# Designing a minibinder for FliT

The target is the flagellar protein FliT from Halieaceae.

Target sequence: MEKPPGSPGAPPGQRETAPATAEDVLAVYESLLVSTRTMLSRAKQGDWDALMERESRYVIDVEELVRLERNVVFDEQQRNRKADLLELILDNDIKIRNHLLARRDELGAMIGVNRRKSSLNRTYGPADAPAAPADGSADDS

Starting binder: MIIIIIIFNVVIIALIRIFADDDDDEEGIKEMFSPESLKKFKRKLKKMIEQTEEFLKIFKKSGSKEYDALEILNEEAKKLFKKMEKAAKKN

The two are predicted to dock like this:
């Protein structure tokens, strides 16, 4: 997080001063789970721009989590809850990745079309009104 | 776009690596995961590794810098998977 410099009456220590606790870390895992649910929903809708925007926040949260967790001690119940949260997060990540892999074929097809048409036969289509689609496909019987 | 998402998702694998970083990895894993949870997590991790292999094939054609980073992170995930396999075995 950026620190605003002009906090009124805020001397040093405006940032975190105490070490993170196990409950603080678990709250970050819960936030990550919510983020993966949102990302999965956007992947299902094919809203890739929204997915990319959310992913940036997700990465920042994961990097912060890695930094915070290094010095935290968990008791048995907290470790079990962490494992449960991680399991759910991974489940959503696997599903998101499946949607991304489905898109790889779309991307590959677009690349293949682009290469075959390096001298694309000019489509002057802007002058065409879509008023006559019945160019007489196959004709008749 | 798919490259960016793949790179950022691999950060989750790095997070898992931190949990298994010490020499006591097997004991820490056994304490963190019940036998049932460990089995499920291990299976999901294997699936993620397989998915990342598919992404690596795509990136190999592009020759991008992301390929090397993703390959390194996938190797770390494989190391974690092996540690989880050891933790799952009873001797």
């Amino acid at each position: 997080m950026e620190k605003p410099p002009g906090s009124p009456g805020a001397p040093p220590g405006q940032r975190e001063t105490a070490p993170a606790t196990a409950e603080d870390v678990l709250a970050v895992y819960e936030s990550l789970l919510v983020s993966t649910r949102t990302m999965l929903s956007r992947a299902k809708q094919g809203d890739w721009d929204a997915l990319m925007e959310r992913e940036s926040r997700y990465v920042i949260d994961v990097e912060e989590l890695v930094r915070l967790e290094r010095n935290v001690v968990f008791d048995e119940q907290q470790r079990n809850r962490k494992a449960d949260l991680l399991e759910l997060i991974l489940d959503n990540d696997i599903k998101i990745r499946n949607h991304l892999l489905a898109r790889r074929d779309e991307l590959g097809a677009m690349i293949g079309v682009n290469r075959r048409k390096s001298s694309l036969n000019r489509t002057y289509g802007p002058a065409d009104a879509p008023a006559a689609p019945a160019d007489g496909s196959a004709d008749d019987s | 776009m798919i490259i960016i998402i793949i790179i950022f998702n691999v950060v989750i694998i790095a997070l898992i690596r931190i949990f298994a970083d010490d020499d006591d990895d097997e004991e820490g894993i056994k304490e963190m995961f019940s036998p049932e949870s460990l089995k499920k997590f291990k299976r999901k991790l294997k699936k993620m590794i397989e998915q990342t292999e598919e992404f690596l094939k795509i990136f190999k054609k592009s020759g991008s810098k992301e390929y090397d980073a993703l390959e390194i992170l996938n190797e770390e995930a494989k190391k974690l998977f092996k540690k989880m396999e050891k933790a799952a075995k009873k001797n």

Every structure and outcome here comes from computer prediction, with nothing measured in an assay.

## Variant 1

Q: What do Gln51→Ala and Ile58→Thr do in the binder's third helix?

A: The variant ranks far worse than the start and is dropped. Gln51 had hydrogen-bonded to target Asn98 and the Ile94 backbone, while Ile58 rested against target Arg104. Alanine cannot make those side-chain bonds, but with no reliable binding arrangement predicted, the cause stays uncertain.

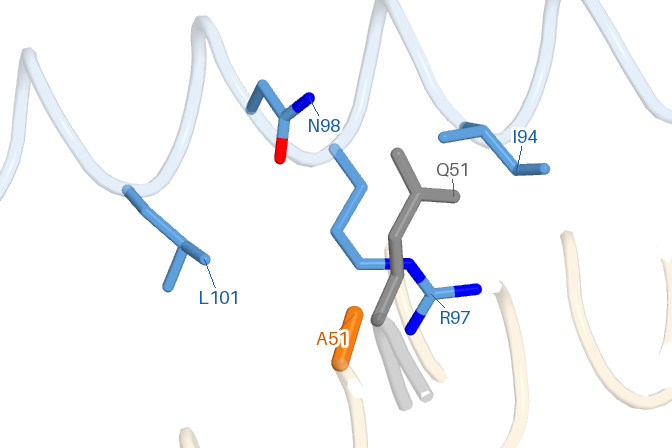
Gln51→Ala near target Ile94, Arg97 and Asn98, with the old side chain gray, the new orange and target residues blue. Here and below, any dashes link polar atoms that lie close in one sampled model; only those that persist from model to model count as bonds in the text.

## Variant 2

Q: How do Ile7→Ala in helix 1 and Ser37→Arg in helix 3 fare?

A: They come out ahead in the prediction and become the running best. Ser37 only grazed target Asp84, whereas the long, positive arginine forms salt bridges with Asp84 and Glu87. Ala7 also gains contact with target Glu55, so either substitution may contribute.

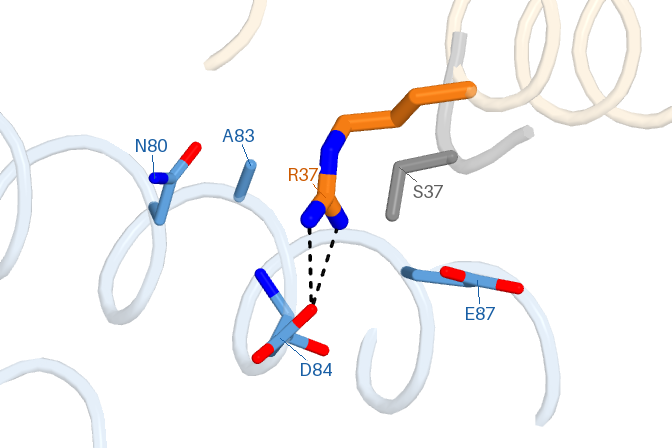
Ser37→Arg beside target Ala83, Asp84 and Glu87.

## Variant 3

Q: What follows from Phe8→Lys in helix 1 and Met32→Thr in helix 2?

A: The pair is superior by the score and joins the running best. Phe8 lay against target Met39, Tyr58, Asp93 and Ile96. Lysine keeps the last two and forms salt bridges with Glu55 and Asp93, suggesting that charge suits this partly acidic site. Thr32 gives up methionine's contact with target Arg79, with unknown effect.

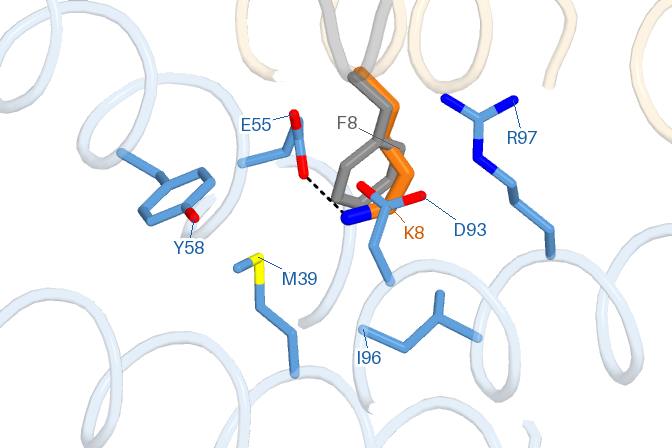
Phe8→Lys among target Met39, Glu55, Tyr58 and Asp93.

## Variant 4

Q: What about Lys8→Ile and Val10→Pro, both in helix 1?

A: They are expected to hurt. Uncharged isoleucine loses both salt bridges. Unlike Val10, proline meets target Tyr58, Val59 and Val62, but it tends to distort helices, and the binder shifts position.

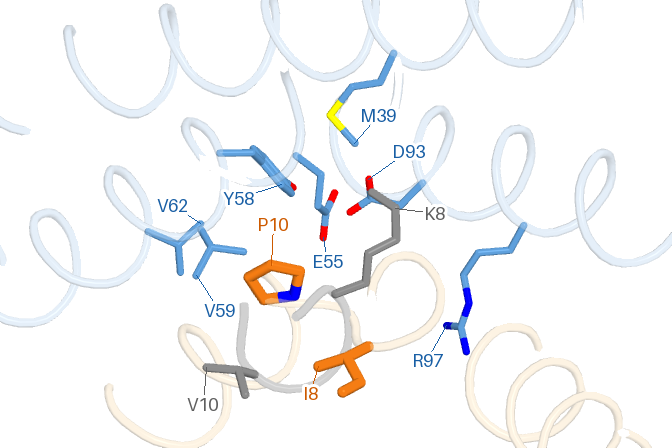
Lys8→Ile and Val10→Pro near target Glu55, Tyr58, Val62 and Asp93.

## Variant 5

Q: And Lys8→Ala, with Glu54→Gln in helix 3?

A: This variant ranks worse. Ala8 only brushes target Glu55, Asp93 and Arg97, while Gln54 still touches target Leu101. The missing salt bridges are the likelier cause.

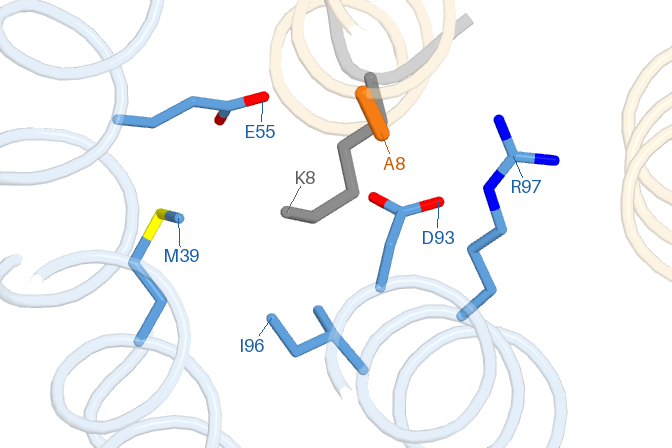
Lys8→Ala near target Glu55, Asp93 and Arg97.

## Variant 6

Q: What happens when helix 1 takes Ala14→Gly and Leu15→Val?

A: The design falls behind in the prediction. Gly14 loses alanine's light contact with target Val62 and Val66, and Val15 keeps Leu86 but no longer reaches Val62. Both new residues favor helices less, which may contribute to an accompanying shift in the binder's position.

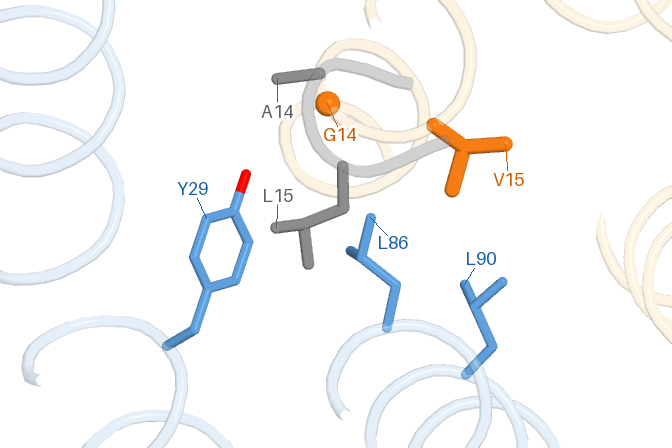
Leu15→Val and Ala14→Gly with target Tyr29, Leu86 and Leu90, the old binder overlaid on the new pose.

## Variant 7

Q: How does helix 1 respond to Ala7→Val and Val11→Ala?

A: The ranking is about level, so the running best stands. Position 7 still touches target Glu55, and position 11 still meets Tyr58, Val59 and Val62. Either small nonpolar residue seems to serve.

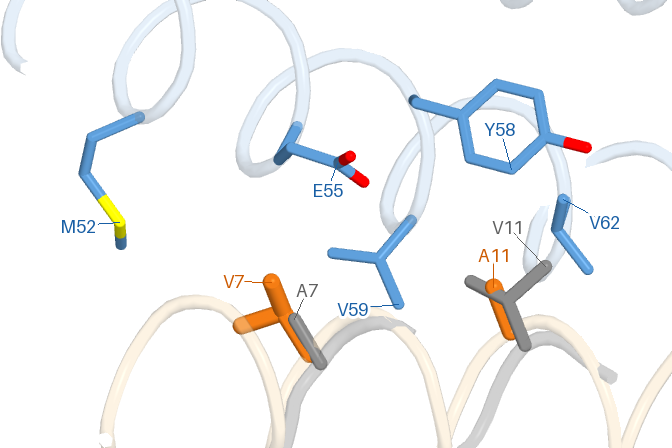
Val11→Ala and Ala7→Val along target Glu55, Tyr58, Val59 and Val62.

## Variant 8

Q: What comes of Met48→Ala and Phe55→Ile in helix 3?

A: The result is inferior by the score. Met48 covered target Leu90, Asp93, Ile94 and Arg97; alanine makes only a backbone hydrogen bond to Arg97. Ile55 holds target Leu101 but loses Leu100, and the binder moves. Reduced hydrophobic packing is a plausible cause.

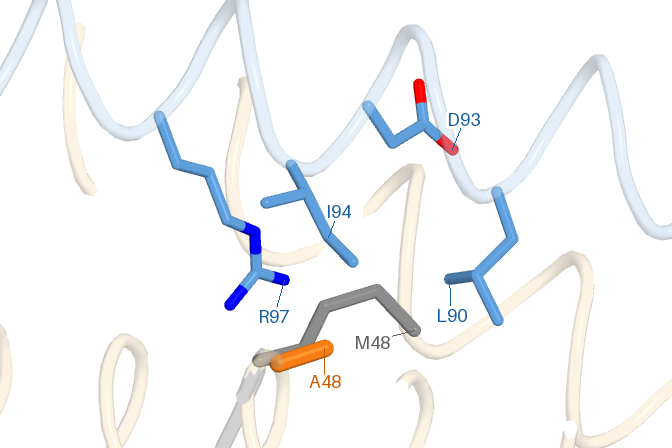
Met48→Ala facing target Leu90, Asp93, Ile94 and Arg97.

## Variant 9

Q: What if Met48→Phe accompanies Asn9→Gln in helix 1?

A: The prediction puts this pair behind. Phe48 retains methionine's partners, while the longer Gln9 hydrogen-bonds to target Asp93 instead of Arg97. Binder Met1, Ile4 and Ala7 each lose a contact, but others form, leaving no clear explanation.

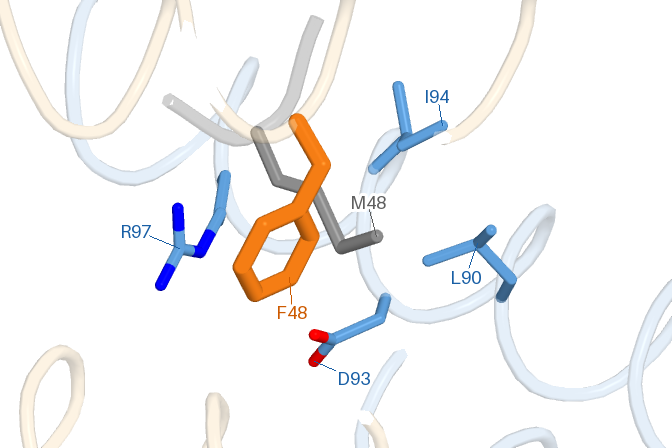
Met48→Phe against target Leu90, Asp93, Ile94 and Arg97.

## Variant 10

Q: How do Lys8→Tyr and, in helix 3, Lys47→Phe compare?

A: They rank far worse. Tyr8 contacts target Met39, Glu55 and Ile96 but forms no salt bridges, while Phe47 keeps lysine's contact with target Ile94. Losing the charge at position 8 probably matters, though it may not explain the whole drop.

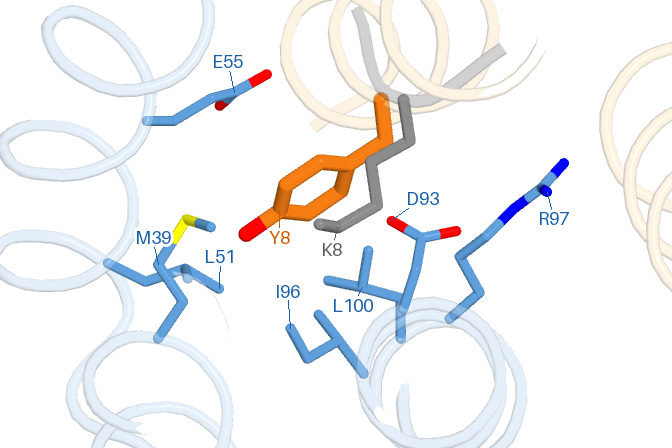
Lys8→Tyr among target Met39, Glu55, Asp93 and Ile96.

## Variant 11

Q: What is the effect of Ile12→Val in helix 1 with Phe55→His?

A: The prediction barely changes, and neither is kept. Val12 still touches target Leu90, and His55 preserves contact with Leu100 and Leu101. A more polar ring apparently covers these leucines adequately.

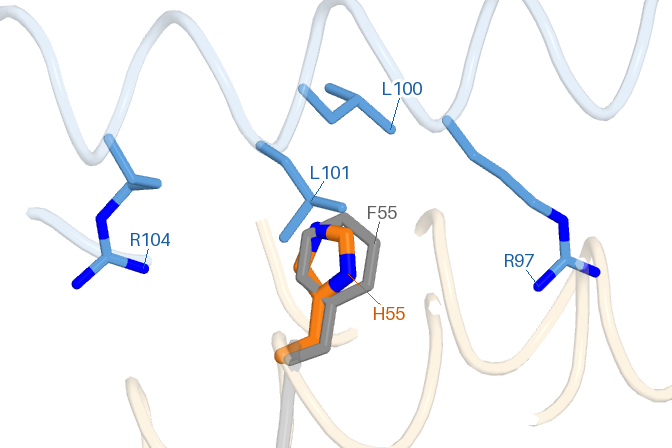
Phe55→His beside target Leu100 and Leu101.

## Variant 12

Q: What about Met1→Tyr, at the binder's N-terminus, with Gln51→Lys?

A: The variant comes out far behind in the prediction. Lys51 still hydrogen-bonds to target Asn98 but loses the Ile94 backbone bond and the packing against Ile94 and Arg97. Position 1 moves from target Leu100 to Met52. Either change could be responsible.

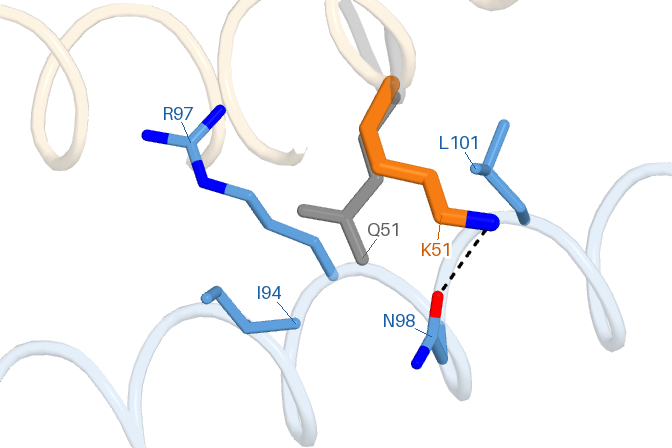
Gln51→Lys near target Ile94, Arg97, Asn98 and Leu101.

## Variant 13

Q: Where do Phe41→His and Glu54→Asn, both in helix 3, leave the design?

A: It ranks worse. The smaller, more polar His41 keeps target Glu87 and Leu90 but loses Ala83 and Leu86, and the shorter Asn54 loses Leu101. Both changes uncover nonpolar surface, a likely cost.

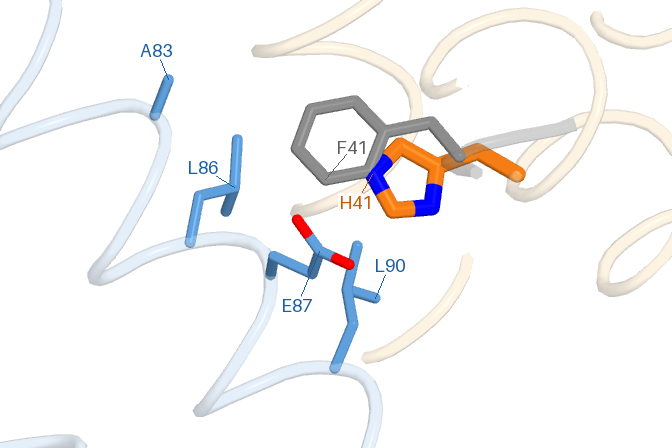
Phe41→His by target Ala83, Leu86, Glu87 and Leu90.

## Variant 14

Q: And Phe41→Trp together with Ala7→Leu?

A: They roughly tie with the running best, which stays. Trp41 retains all of phenylalanine's partners and hydrogen-bonds to target Glu87, while Leu7 additionally reaches Val59. Both sites seem to have room, but the extra contacts bring no predicted gain.

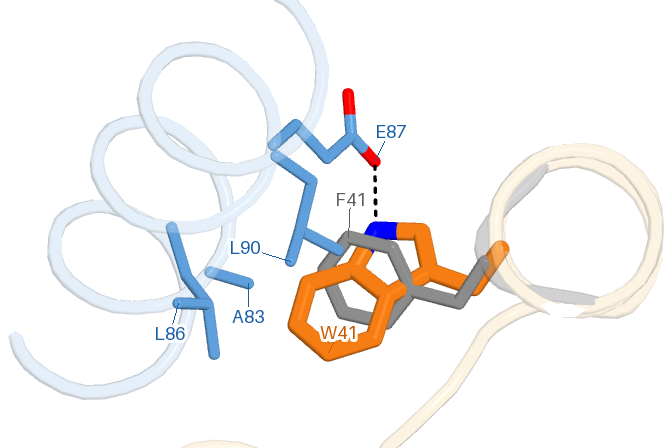
Phe41→Trp against target Ala83, Leu86, Glu87 and Leu90.

## Variant 15

Q: What results from Leu15→His and Gln51→Asn?

A: The pair is far inferior by the score. His15 leaves hydrophobic target Val62 and Leu86 for Tyr58 and Ile89, hydrogen-bonding to the tyrosine. Asn51 keeps an amide but loses both hydrogen bonds, presumably because it is too short.

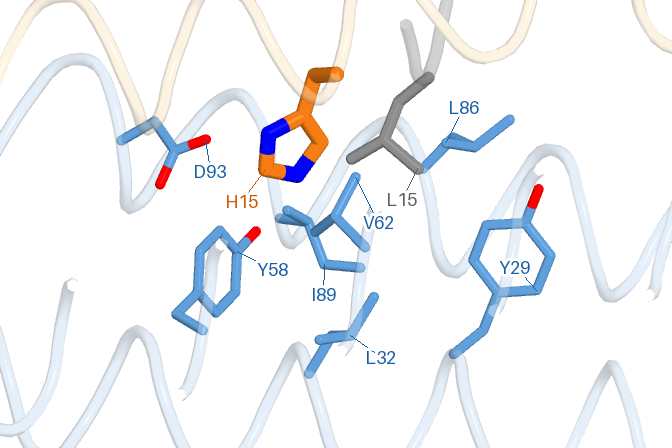
Leu15→His among target Tyr58, Val62, Leu86 and Ile89.

## Variant 16

Q: How does Lys8→Arg fare alongside Phe55→Ala?

A: The combination is expected to hurt. Arg8 preserves the salt bridges to target Glu55 and Asp93, whereas Ala55 loses Leu100 and scarcely reaches Leu101. That points toward the missing ring, although arginine is never tested alone.

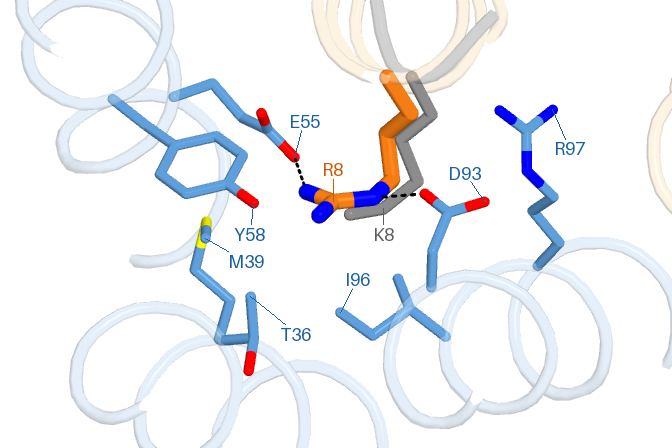
Lys8→Arg near target Glu55, Asp93, Ile96 and Arg97.

## Variant 17

Q: What happens when Met1→Tyr is paired with Gln51→Ile?

A: This ranks far worse. Ile51 touches target Arg97 and Leu101, but its nonpolar side chain cannot replace glutamine's hydrogen bonds. Tyr1 also trades target Leu100 for Trp48, so the loss may be shared.

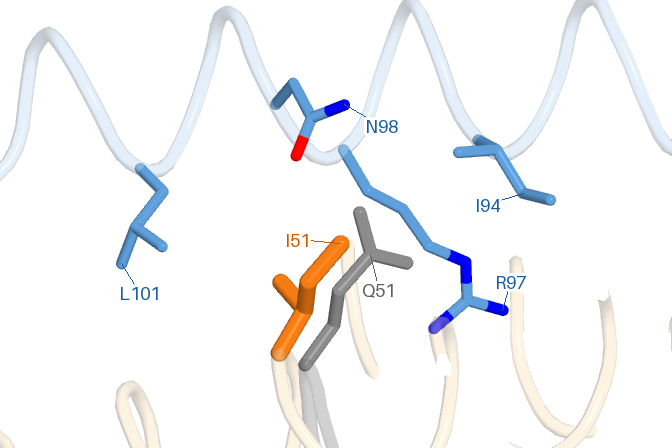
Gln51→Ile near target Ile94, Arg97, Asn98 and Leu101.

## Variant 18

Q: What do Met1→Leu and Asn9→Gln do?

A: They come out behind in the prediction. Position 1 moves from target Leu100 to Leu107. Gln9 keeps the hydrogen bond to target Arg97, though binder Lys8 loses contact with that arginine. These small changes do not clearly explain the result.

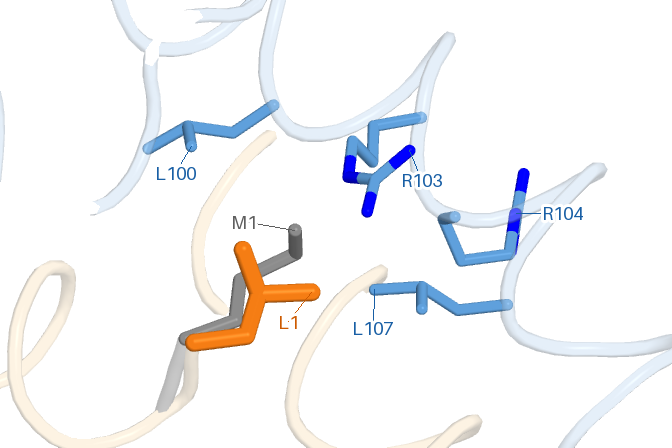
Met1→Leu near target Leu100, Arg103, Arg104 and Leu107.

## What this target wants

The overall best is variant 3, which carries Ile7→Ala, Phe8→Lys, Met32→Thr and Ser37→Arg. It ranks better than the start, and its interface is predicted with confidence.

Final binder: MIIIIIAKNVVIIALIRIFADDDDDEEGIKETFSPERLKKFKRKLKKMIEQTEEFLKIFKKSGSKEYDALEILNEEAKKLFKKMEKAAKKN

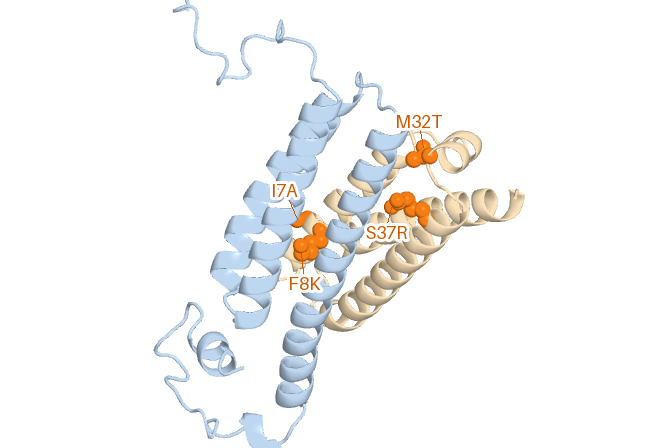
The final complex, with the target pale blue, the binder pale orange and changed side chains as orange spheres.

Binder helices 1 and 3 carry the interface. Because substitutions come in pairs, the preferences of single positions are inferences.

The predictions favor positive side chains facing the target's acidic patches: Lys8 toward Glu55 and Asp93, and Arg37 toward Asp84 and Glu87. They also favor glutamine at binder position 51, with the reach to hydrogen-bond to both target Asn98 and the Ile94 backbone. Every variant replacing it ranks far worse.

For the target's hydrophobic surface, they favor leucine at binder position 15, phenylalanine or tryptophan at 41, methionine at 48 and a ring such as phenylalanine or histidine at 55. Positions 7, 11 and 12 tolerate modest nonpolar swaps.

The predictions argue against removing the charge from Lys8, shrinking these hydrophobic anchors, and putting proline or glycine into helix 1. Keeping Met1 and Asn9 also looks safer, though the reasons are less clear.